# Side-chain swaps in a minibinder against a bacterial YdhG-like protein

The target is a bacterial YdhG-like domain-containing protein, and the sequence used may represent one domain of it. Its site combines β-strands with neighboring loops and helices, presenting aromatic, polar and positively charged side chains.

Target sequence: MAETSRIDAYLNRLPEDQRTALNRVRKQVRSLLPNAEETISYGMPAFKVGDRAVVWFAGWKAHCSIYPLTDRFLRSHSEALKGFQRTKGSLHFTPAVPIPDDLLAALVRERLGDLEREGPGE

Starting design, a helical minibinder of 76 residues: SELEEFNKEELAEEMKQFKDVLNNRQGDESFKTDFLNGLIMLYDGYTSLGMPEMIDELLAEAKKKAPKVYDAFMAL

Folding the sequences together gives this model.
Amino acid sequence: MAETSRIDAYLNRLPEDQRTALNRVRKQVRSLLPNAEETISYGMPAFKVGDRAVVWFAGWKAHCSIYPLTDRFLRSHSEALKGFQRTKGSLHFTPAVPIPDDLLAALVRERLGDLEREGPGE
Amino acid sequence: SELEEFNKEELAEEMKQFKDVLNNRQGDESFKTDFLNGLIMLYDGYTSLGMPEMIDELLAEAKKKAPKVYDAFMAL
């Protein structure tokens, strides 16, 4: 019997439209990070490479979120981010206005770059 | 709603864990990435639910116990 993943358990608590939108994000991040562990960290779905979380995502009352946004990502992708709401360090999206595939890939790439600049064990 | 209740349950547990880590690691900024990411996510969640009292508590705890992380968050 296959064990239900912790992310699956989280997503099953969400409305269907959010679950579908977040599963699309999850699938793309999995393809970008094929060796990452999919787990729950700080109560939310996370992709970890080694002992370091690369990204989190979550479903909230009125939107979905992905974390964290790096300074480099914000500055280098400011035009593409028009039309998306944000709080400090978070990008908001909805099932109706999802994150474009190339923007999500850029978010993950810039996050990995930040982790590499921090170095192991930092 | 059921989503709001789920969100509140998860945030309450996250806030408890955040406070526990702050209390056990006060002054040890070597966990700063974990603290910053926790702060980002709790802030987003409480903002999403319209819970300004919890945001005030979150920020006060961070400022008191992890001031460098608080400064980094406020600069975002």

The binder's first helix lies against target Tyr10, Arg13, Tyr42, Trp60 and Lys61. Its second helix crosses target Trp56 and Tyr67, and its C-terminal end meets target Lys88. All structures and binding effects described here come from computation, not measurement.

Each variant is compared with its parent, the best design so far. Residues belong to the binder unless marked as the target's.

## Leu11Ala and Glu14Asp

In the first helix, Leu11 rests on target Trp60 and Glu14 on target Tyr42. Shortening both is disfavored by the calculation. Ala11 makes no lasting contact, and Asp14 only grazes target Tyr42 and Gly43. Reduced packing against the aromatic rings is a plausible cause, though neither swap is tested alone.

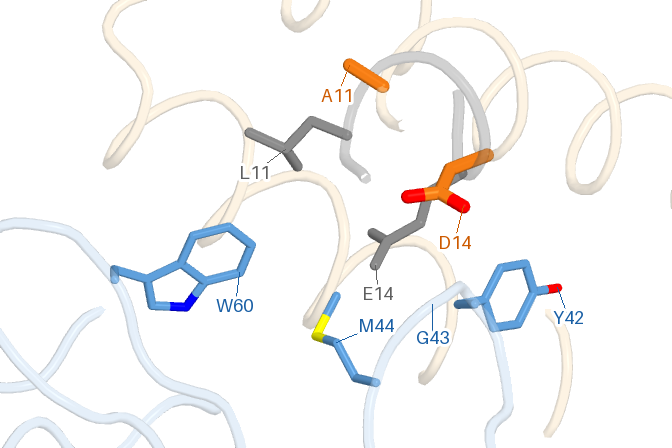
Leu11Ala and Glu14Asp near target Tyr42 and Trp60, with old side chains in gray, new ones in orange and target residues in blue. Here and below, any dashes link polar atoms that lie close in one sampled model; the text counts only contacts that most of the models share.

## Glu14Lys and Tyr43Arg

Glu14 touches target Tyr42, while Tyr43, in the second helix, lies against target Thr87. Making both positively charged leaves the ranking essentially unchanged. Lys14 reaches target Met44, Arg43 finds no stable partner, and Phe18 settles against target Tyr42. The gains and losses may offset each other.

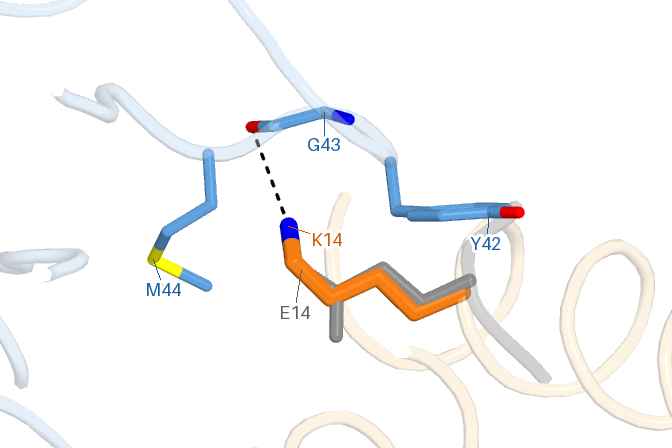
Glu14Lys beside target Tyr42, Gly43 and Met44.

## Glu10Val and Glu29Pro

Glu10, in the first helix, only brushes target Gly43, and the loop residue Glu29 has no persistent contact. The calculation favors this variant, which becomes the parent. Val10 packs against target Met44 and Pro29 against target Gly121, while Gln17 gains a hydrogen bond to the backbone of target Tyr42. Trading poorly engaged carboxylates for nonpolar surface probably helps, but the contributions cannot be separated.

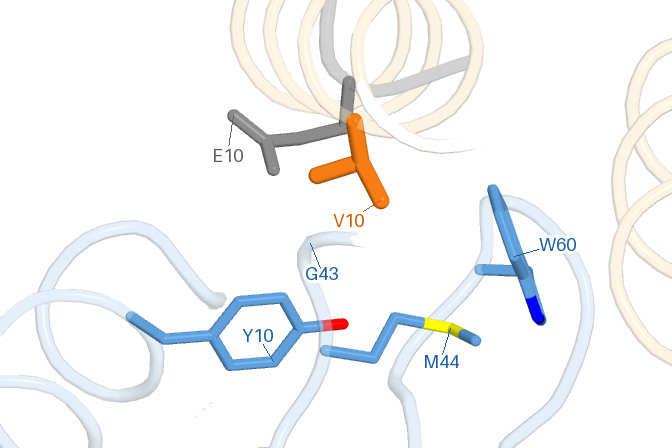
Glu10Val among target Tyr10, Gly43, Met44 and Trp60.

## Asp44Thr and Phe73Glu

Asp44, in the second helix, hydrogen-bonds to target Trp60, His63, Ser65, Tyr67, Thr87 and His92. Phe73, in the fourth helix, leans on target Lys88. This pair of swaps is strongly disfavored. The binder can no longer be placed reliably, so no new contacts can be assigned. Neutral, branched threonine is unlikely to sustain a network built around a carboxylate, and losing the aromatic ring may add to the cost.

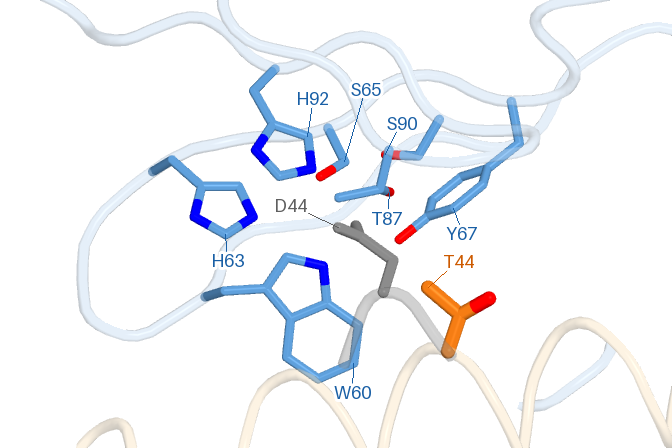
Asp44Thr with target Trp60, His63, Ser65, Tyr67, Thr87 and His92.

## Pro29Asn and Leu76Lys

Pro29 touches target Gly121, and the terminal Leu76 holds target Lys88 through packing and a backbone hydrogen bond. The variant is neither favored nor disfavored. Asn29 loses the loop contact, whereas Lys76 preserves the terminal interactions, probably because the backbone supplies the hydrogen bond and lysine still offers an aliphatic stem.

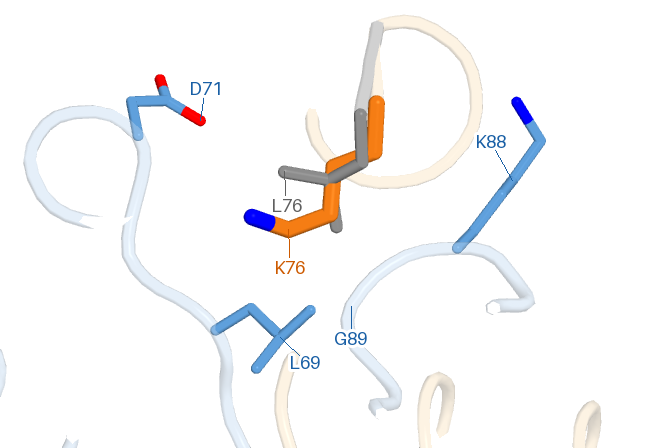
Leu76Lys near target Asp71, Lys88 and Gly89.

## Thr33Asp and Phe73Trp

Thr33, early in the second helix, hydrogen-bonds to target Glu118, and Phe73 contacts target Lys88. Together the swaps are favored by the calculation, and both pass into the new parent. Asp33 forms salt bridges with target Arg52 and Arg111, despite lying near the like charge of target Glu118. Trp73 remains against target Lys88. Attraction to the arginines, the broader ring, or both could account for the gain.

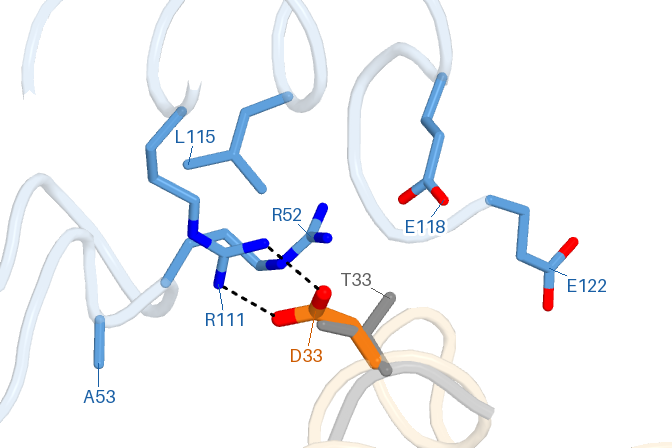
Thr33Asp with target Arg52, Arg111 and Glu118.

## Glu4Tyr and Asp44Thr

In this parent, Glu4 of the first helix scarcely reaches target Lys61, while Asp44 hydrogen-bonds to target Ser65, Tyr67, Thr87 and His92. The calculation disfavors the variant by a wide margin and yields no dependable binding geometry. Asp44Thr has now given this result with different accompanying swaps, which points to the lost carboxylate as the likely cause.

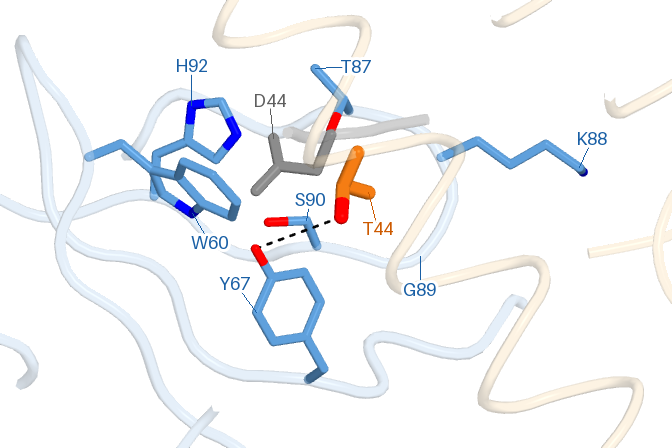
Asp44Thr near target Trp60, Tyr67, Thr87 and His92.

## Phe18Ala and Asn37Ala

Phe18, in the first helix, makes marginal contact with target Tyr42, and Asn37, in the second, sits against target Trp56 and Pro68. Trimming both to alanine makes little difference, and the parent is kept. Ala18 remains at the fringe of target Tyr42, and Ala37 still meets target Trp56, suggesting that neither larger side chain is essential.

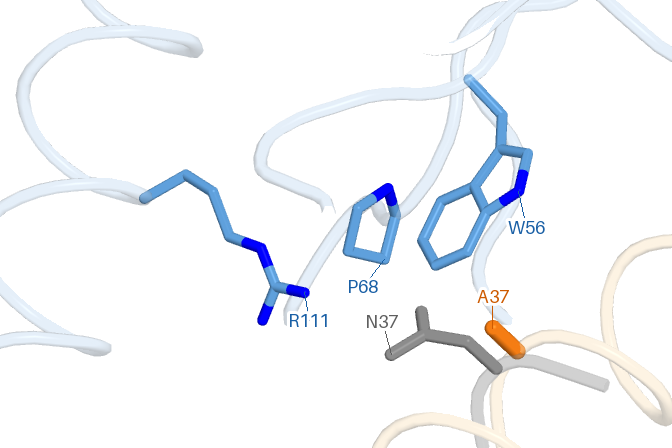
Asn37Ala beside target Trp56, Pro68 and Arg111.

## Gln17Leu and Gly45Phe

Gln17, in the first helix, packs against target Tyr42 and hydrogen-bonds to its backbone. Gly45, in the second, lies just within reach of target Trp60. This combination is disfavored. Leu17 keeps the packing but cannot make the hydrogen bond. Phe45 contacts target Trp60, while Ser48 loses its contact with that ring. Either the missing bond or crowding around the tryptophan could be responsible.

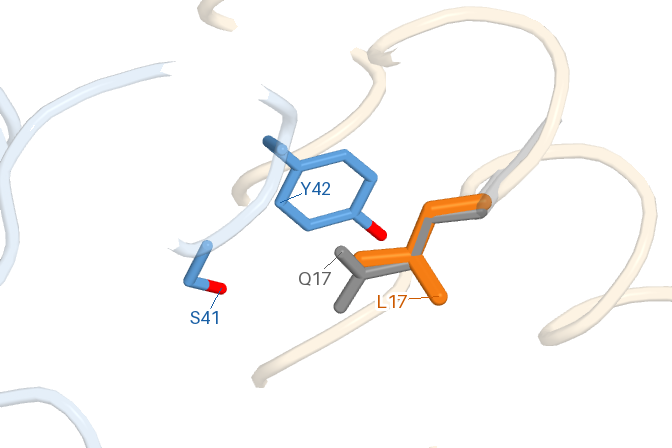
Gln17Leu next to target Ser41 and Tyr42.

## Asp33Ala and Gly45Pro

Asp33 pairs with target Arg52 and Arg111, and Gly45 skims target Trp60. The calculation disfavors these replacements. Ala33 has no stable contact, Pro45 meets target Trp60, and the binder shifts, with Leu3 and Phe6 losing some of their packing. The cost may reflect the lost salt bridges, distortion of the helix by proline, or both.

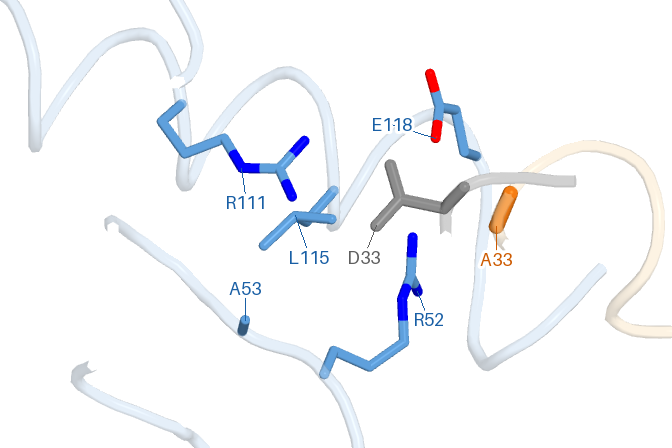
Asp33Ala with target Arg52, Arg111 and Glu118.

## Glu14Ala and Phe18Ala

Glu14 now lies against target Tyr42 and Met44, whereas Phe18 hardly engages target Tyr42. The double alanine variant is favored and becomes the parent. Ala14 still packs against target Tyr42, and Ala18 stays peripheral. Val10 gains contact with target Tyr10 and Met44, and Glu4 forms a salt bridge with target Lys61, although Asp33 loses its bridge to target Arg52. Less bulk or charge on this face may let the first helix settle more comfortably. Phe18Ala was part of a neutral pair earlier, hinting at a role for Glu14Ala without isolating it.

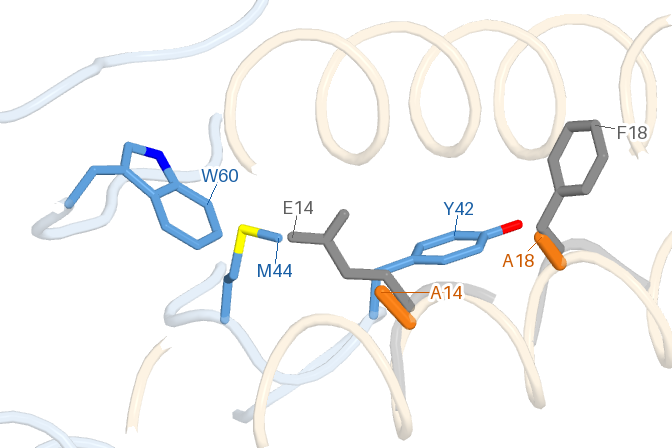
Glu14Ala and Phe18Ala with target Tyr42, Met44 and Trp60.

## Pro29Arg and Leu49Met

Pro29 rests on target Pro120 and shares a backbone hydrogen bond with target Gly121. Leu49, late in the second helix, touches target Lys61. The calculation shows no clear preference between variant and parent. Arg29 only brushes target Pro120 and Met49 disengages, so these edge contacts appear to contribute little.

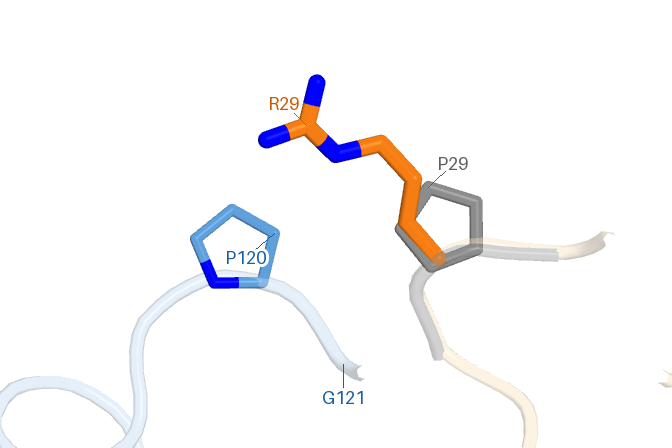
Pro29Arg beside target Pro120 and Gly121.

## Arg25Lys and Met54Glu

Neither Arg25, in a loop, nor Met54, in the third helix, consistently touches the target. Swapping them has no appreciable effect on the ranking. Lys25 and Glu54 also stay clear of the target, which probably explains the tolerance.

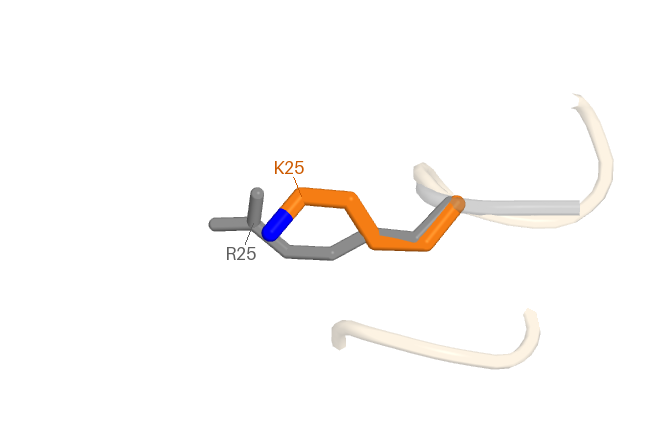
Arg25Lys, with no target residue near enough to be drawn.

## Glu9Met and Ile40Thr

Glu9, in the first helix, forms a salt bridge with target Arg13, and Ile40, in the second, packs against target Tyr67 and Gly89. The variant ranks about level with the parent. Met9 only grazes the arginine, while Thr40 keeps isoleucine's partners. Threonine's similar branching may preserve the fit, and the salt bridge seems dispensable in this setting.

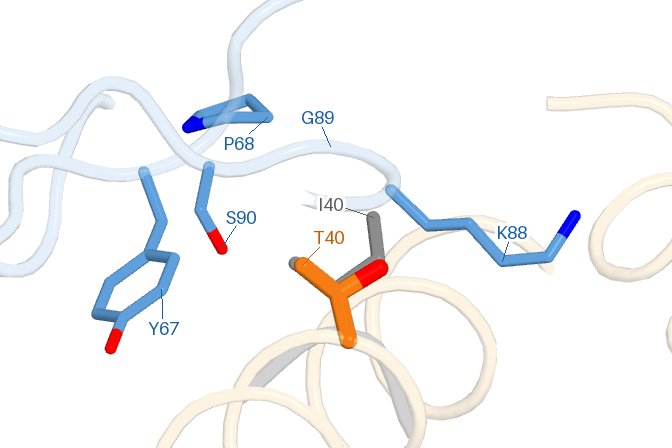
Ile40Thr near target Tyr67, Pro68 and Gly89.

## Asn7Ala and Gln17Glu

Asn7, in the first helix, hydrogen-bonds to the backbone of target Gly59 and Lys61 and touches target Trp60. Gln17 bonds to the backbone of target Tyr42. The calculation is indifferent to this pair. Ala7 gives up its hydrogen bonds but retains the tryptophan contact, and Glu17 keeps both bonding and packing at target Tyr42. The asparagine's bonds may do little more than repay the cost of displacing water.

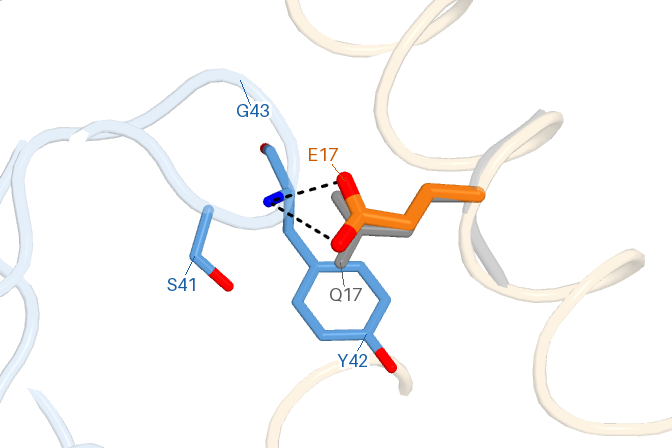
Gln17Glu alongside target Ser41, Tyr42 and Gly43.

## Asn37Ala and Tyr43Asn

Asn37 contacts target Trp56 and Pro68, and Tyr43 lies across target Thr87 and Lys88. No clear gain or loss follows from the swaps. Ala37 again retains contact with target Trp56, while Asn43 scarcely reaches the target loop. As with Tyr43Arg, the result suggests that the ring at binder position 43 is not required.

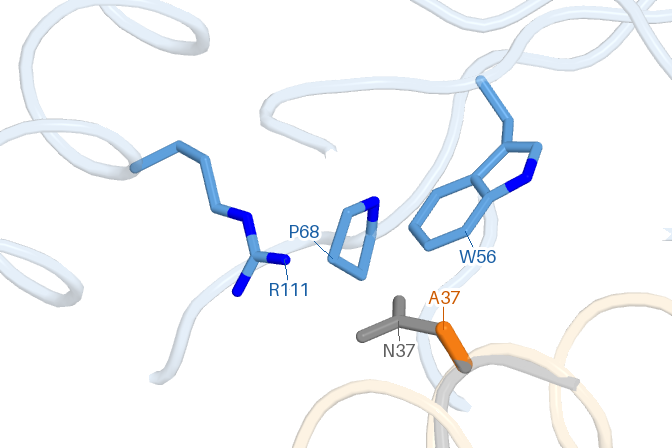
Asn37Ala with target Trp56, Pro68 and Arg111.

## Phe6Asp and Met41Leu

Phe6, in the first helix, covers target Tyr10, Arg13 and Leu14. Met41, in the second, nestles among target Tyr42, Met44, Trp56 and Tyr67. The calculation rates the variant about equal to the parent. Leu41 keeps the same neighbors, as might be expected of a similarly sized hydrophobic residue. Asp6 loses the ring's packing, and nearby residues also shed interactions. The contacts do not explain why this costs so little.

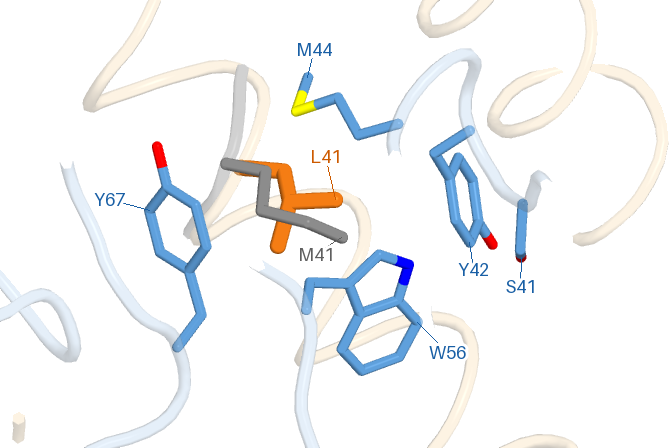
Met41Leu among target Tyr42, Met44, Trp56 and Tyr67.

## Ala14Leu and Ser30Met

Ala14 sits against target Tyr42, and Ser30, at the start of the second helix, lightly touches target Asp51 and Arg52. Enlarging both is neither favored nor disfavored. Leu14 keeps the tyrosine contact and Met30 reaches target Arg52 and Pro120, but Val10 loses contact with target Tyr10 and Gly43. These changes may cancel, and the tolerance of leucine argues against a strict size limit at position 14.

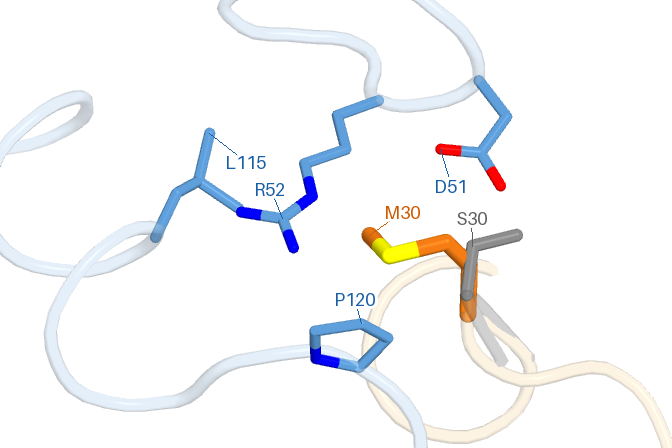
Ser30Met near target Asp51, Arg52 and Pro120.

## What the predictions favor

The best design carries Glu10Val, Glu14Ala, Phe18Ala, Glu29Pro, Thr33Asp and Phe73Trp. The calculation strongly favors it over the starting design, and its interface is predicted with confidence.

Final sequence: SELEEFNKEVLAEAMKQAKDVLNNRQGDPSFKDDFLNGLIMLYDGYTSLGMPEMIDELLAEAKKKAPKVYDAWMAL

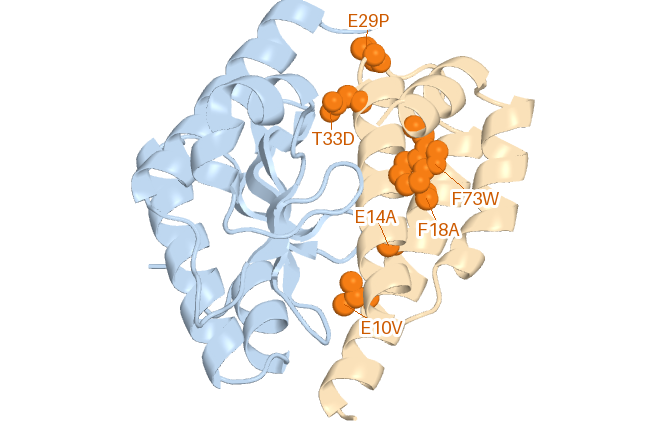
The final complex, with the target in pale blue, the binder in pale orange and side chains that differ from the start as orange spheres.

Above all, the predictions favor aspartate at binder position 44, where it accepts hydrogen bonds from target Trp60, His63, Ser65, Tyr67, Thr87 and His92. Nonpolar packing surrounds this polar center: methionine or leucine at 41 fits among the target's aromatic rings, Leu11 covers target Trp60, and Val10 meets target Tyr10 and Met44.

Near target Tyr42, the preferred designs have alanine or leucine at 14, alanine at 18, and a hydrogen-bonding glutamine or glutamate at 17. They also place aspartate at 33 beside target Arg111, with tryptophan at 73 and the terminal backbone against target Lys88. Because the swaps come in pairs, these individual preferences remain inferences.

Binder positions 29, 37, 43 and 76 are among those that tolerate substitution with little predicted effect. The clearest thing to avoid is loss of the Asp44 carboxylate. The predictions also weigh against shortening Leu11 and Glu14 together, and against phenylalanine or proline at 45 combined with the loss of a polar contact at 17 or 33.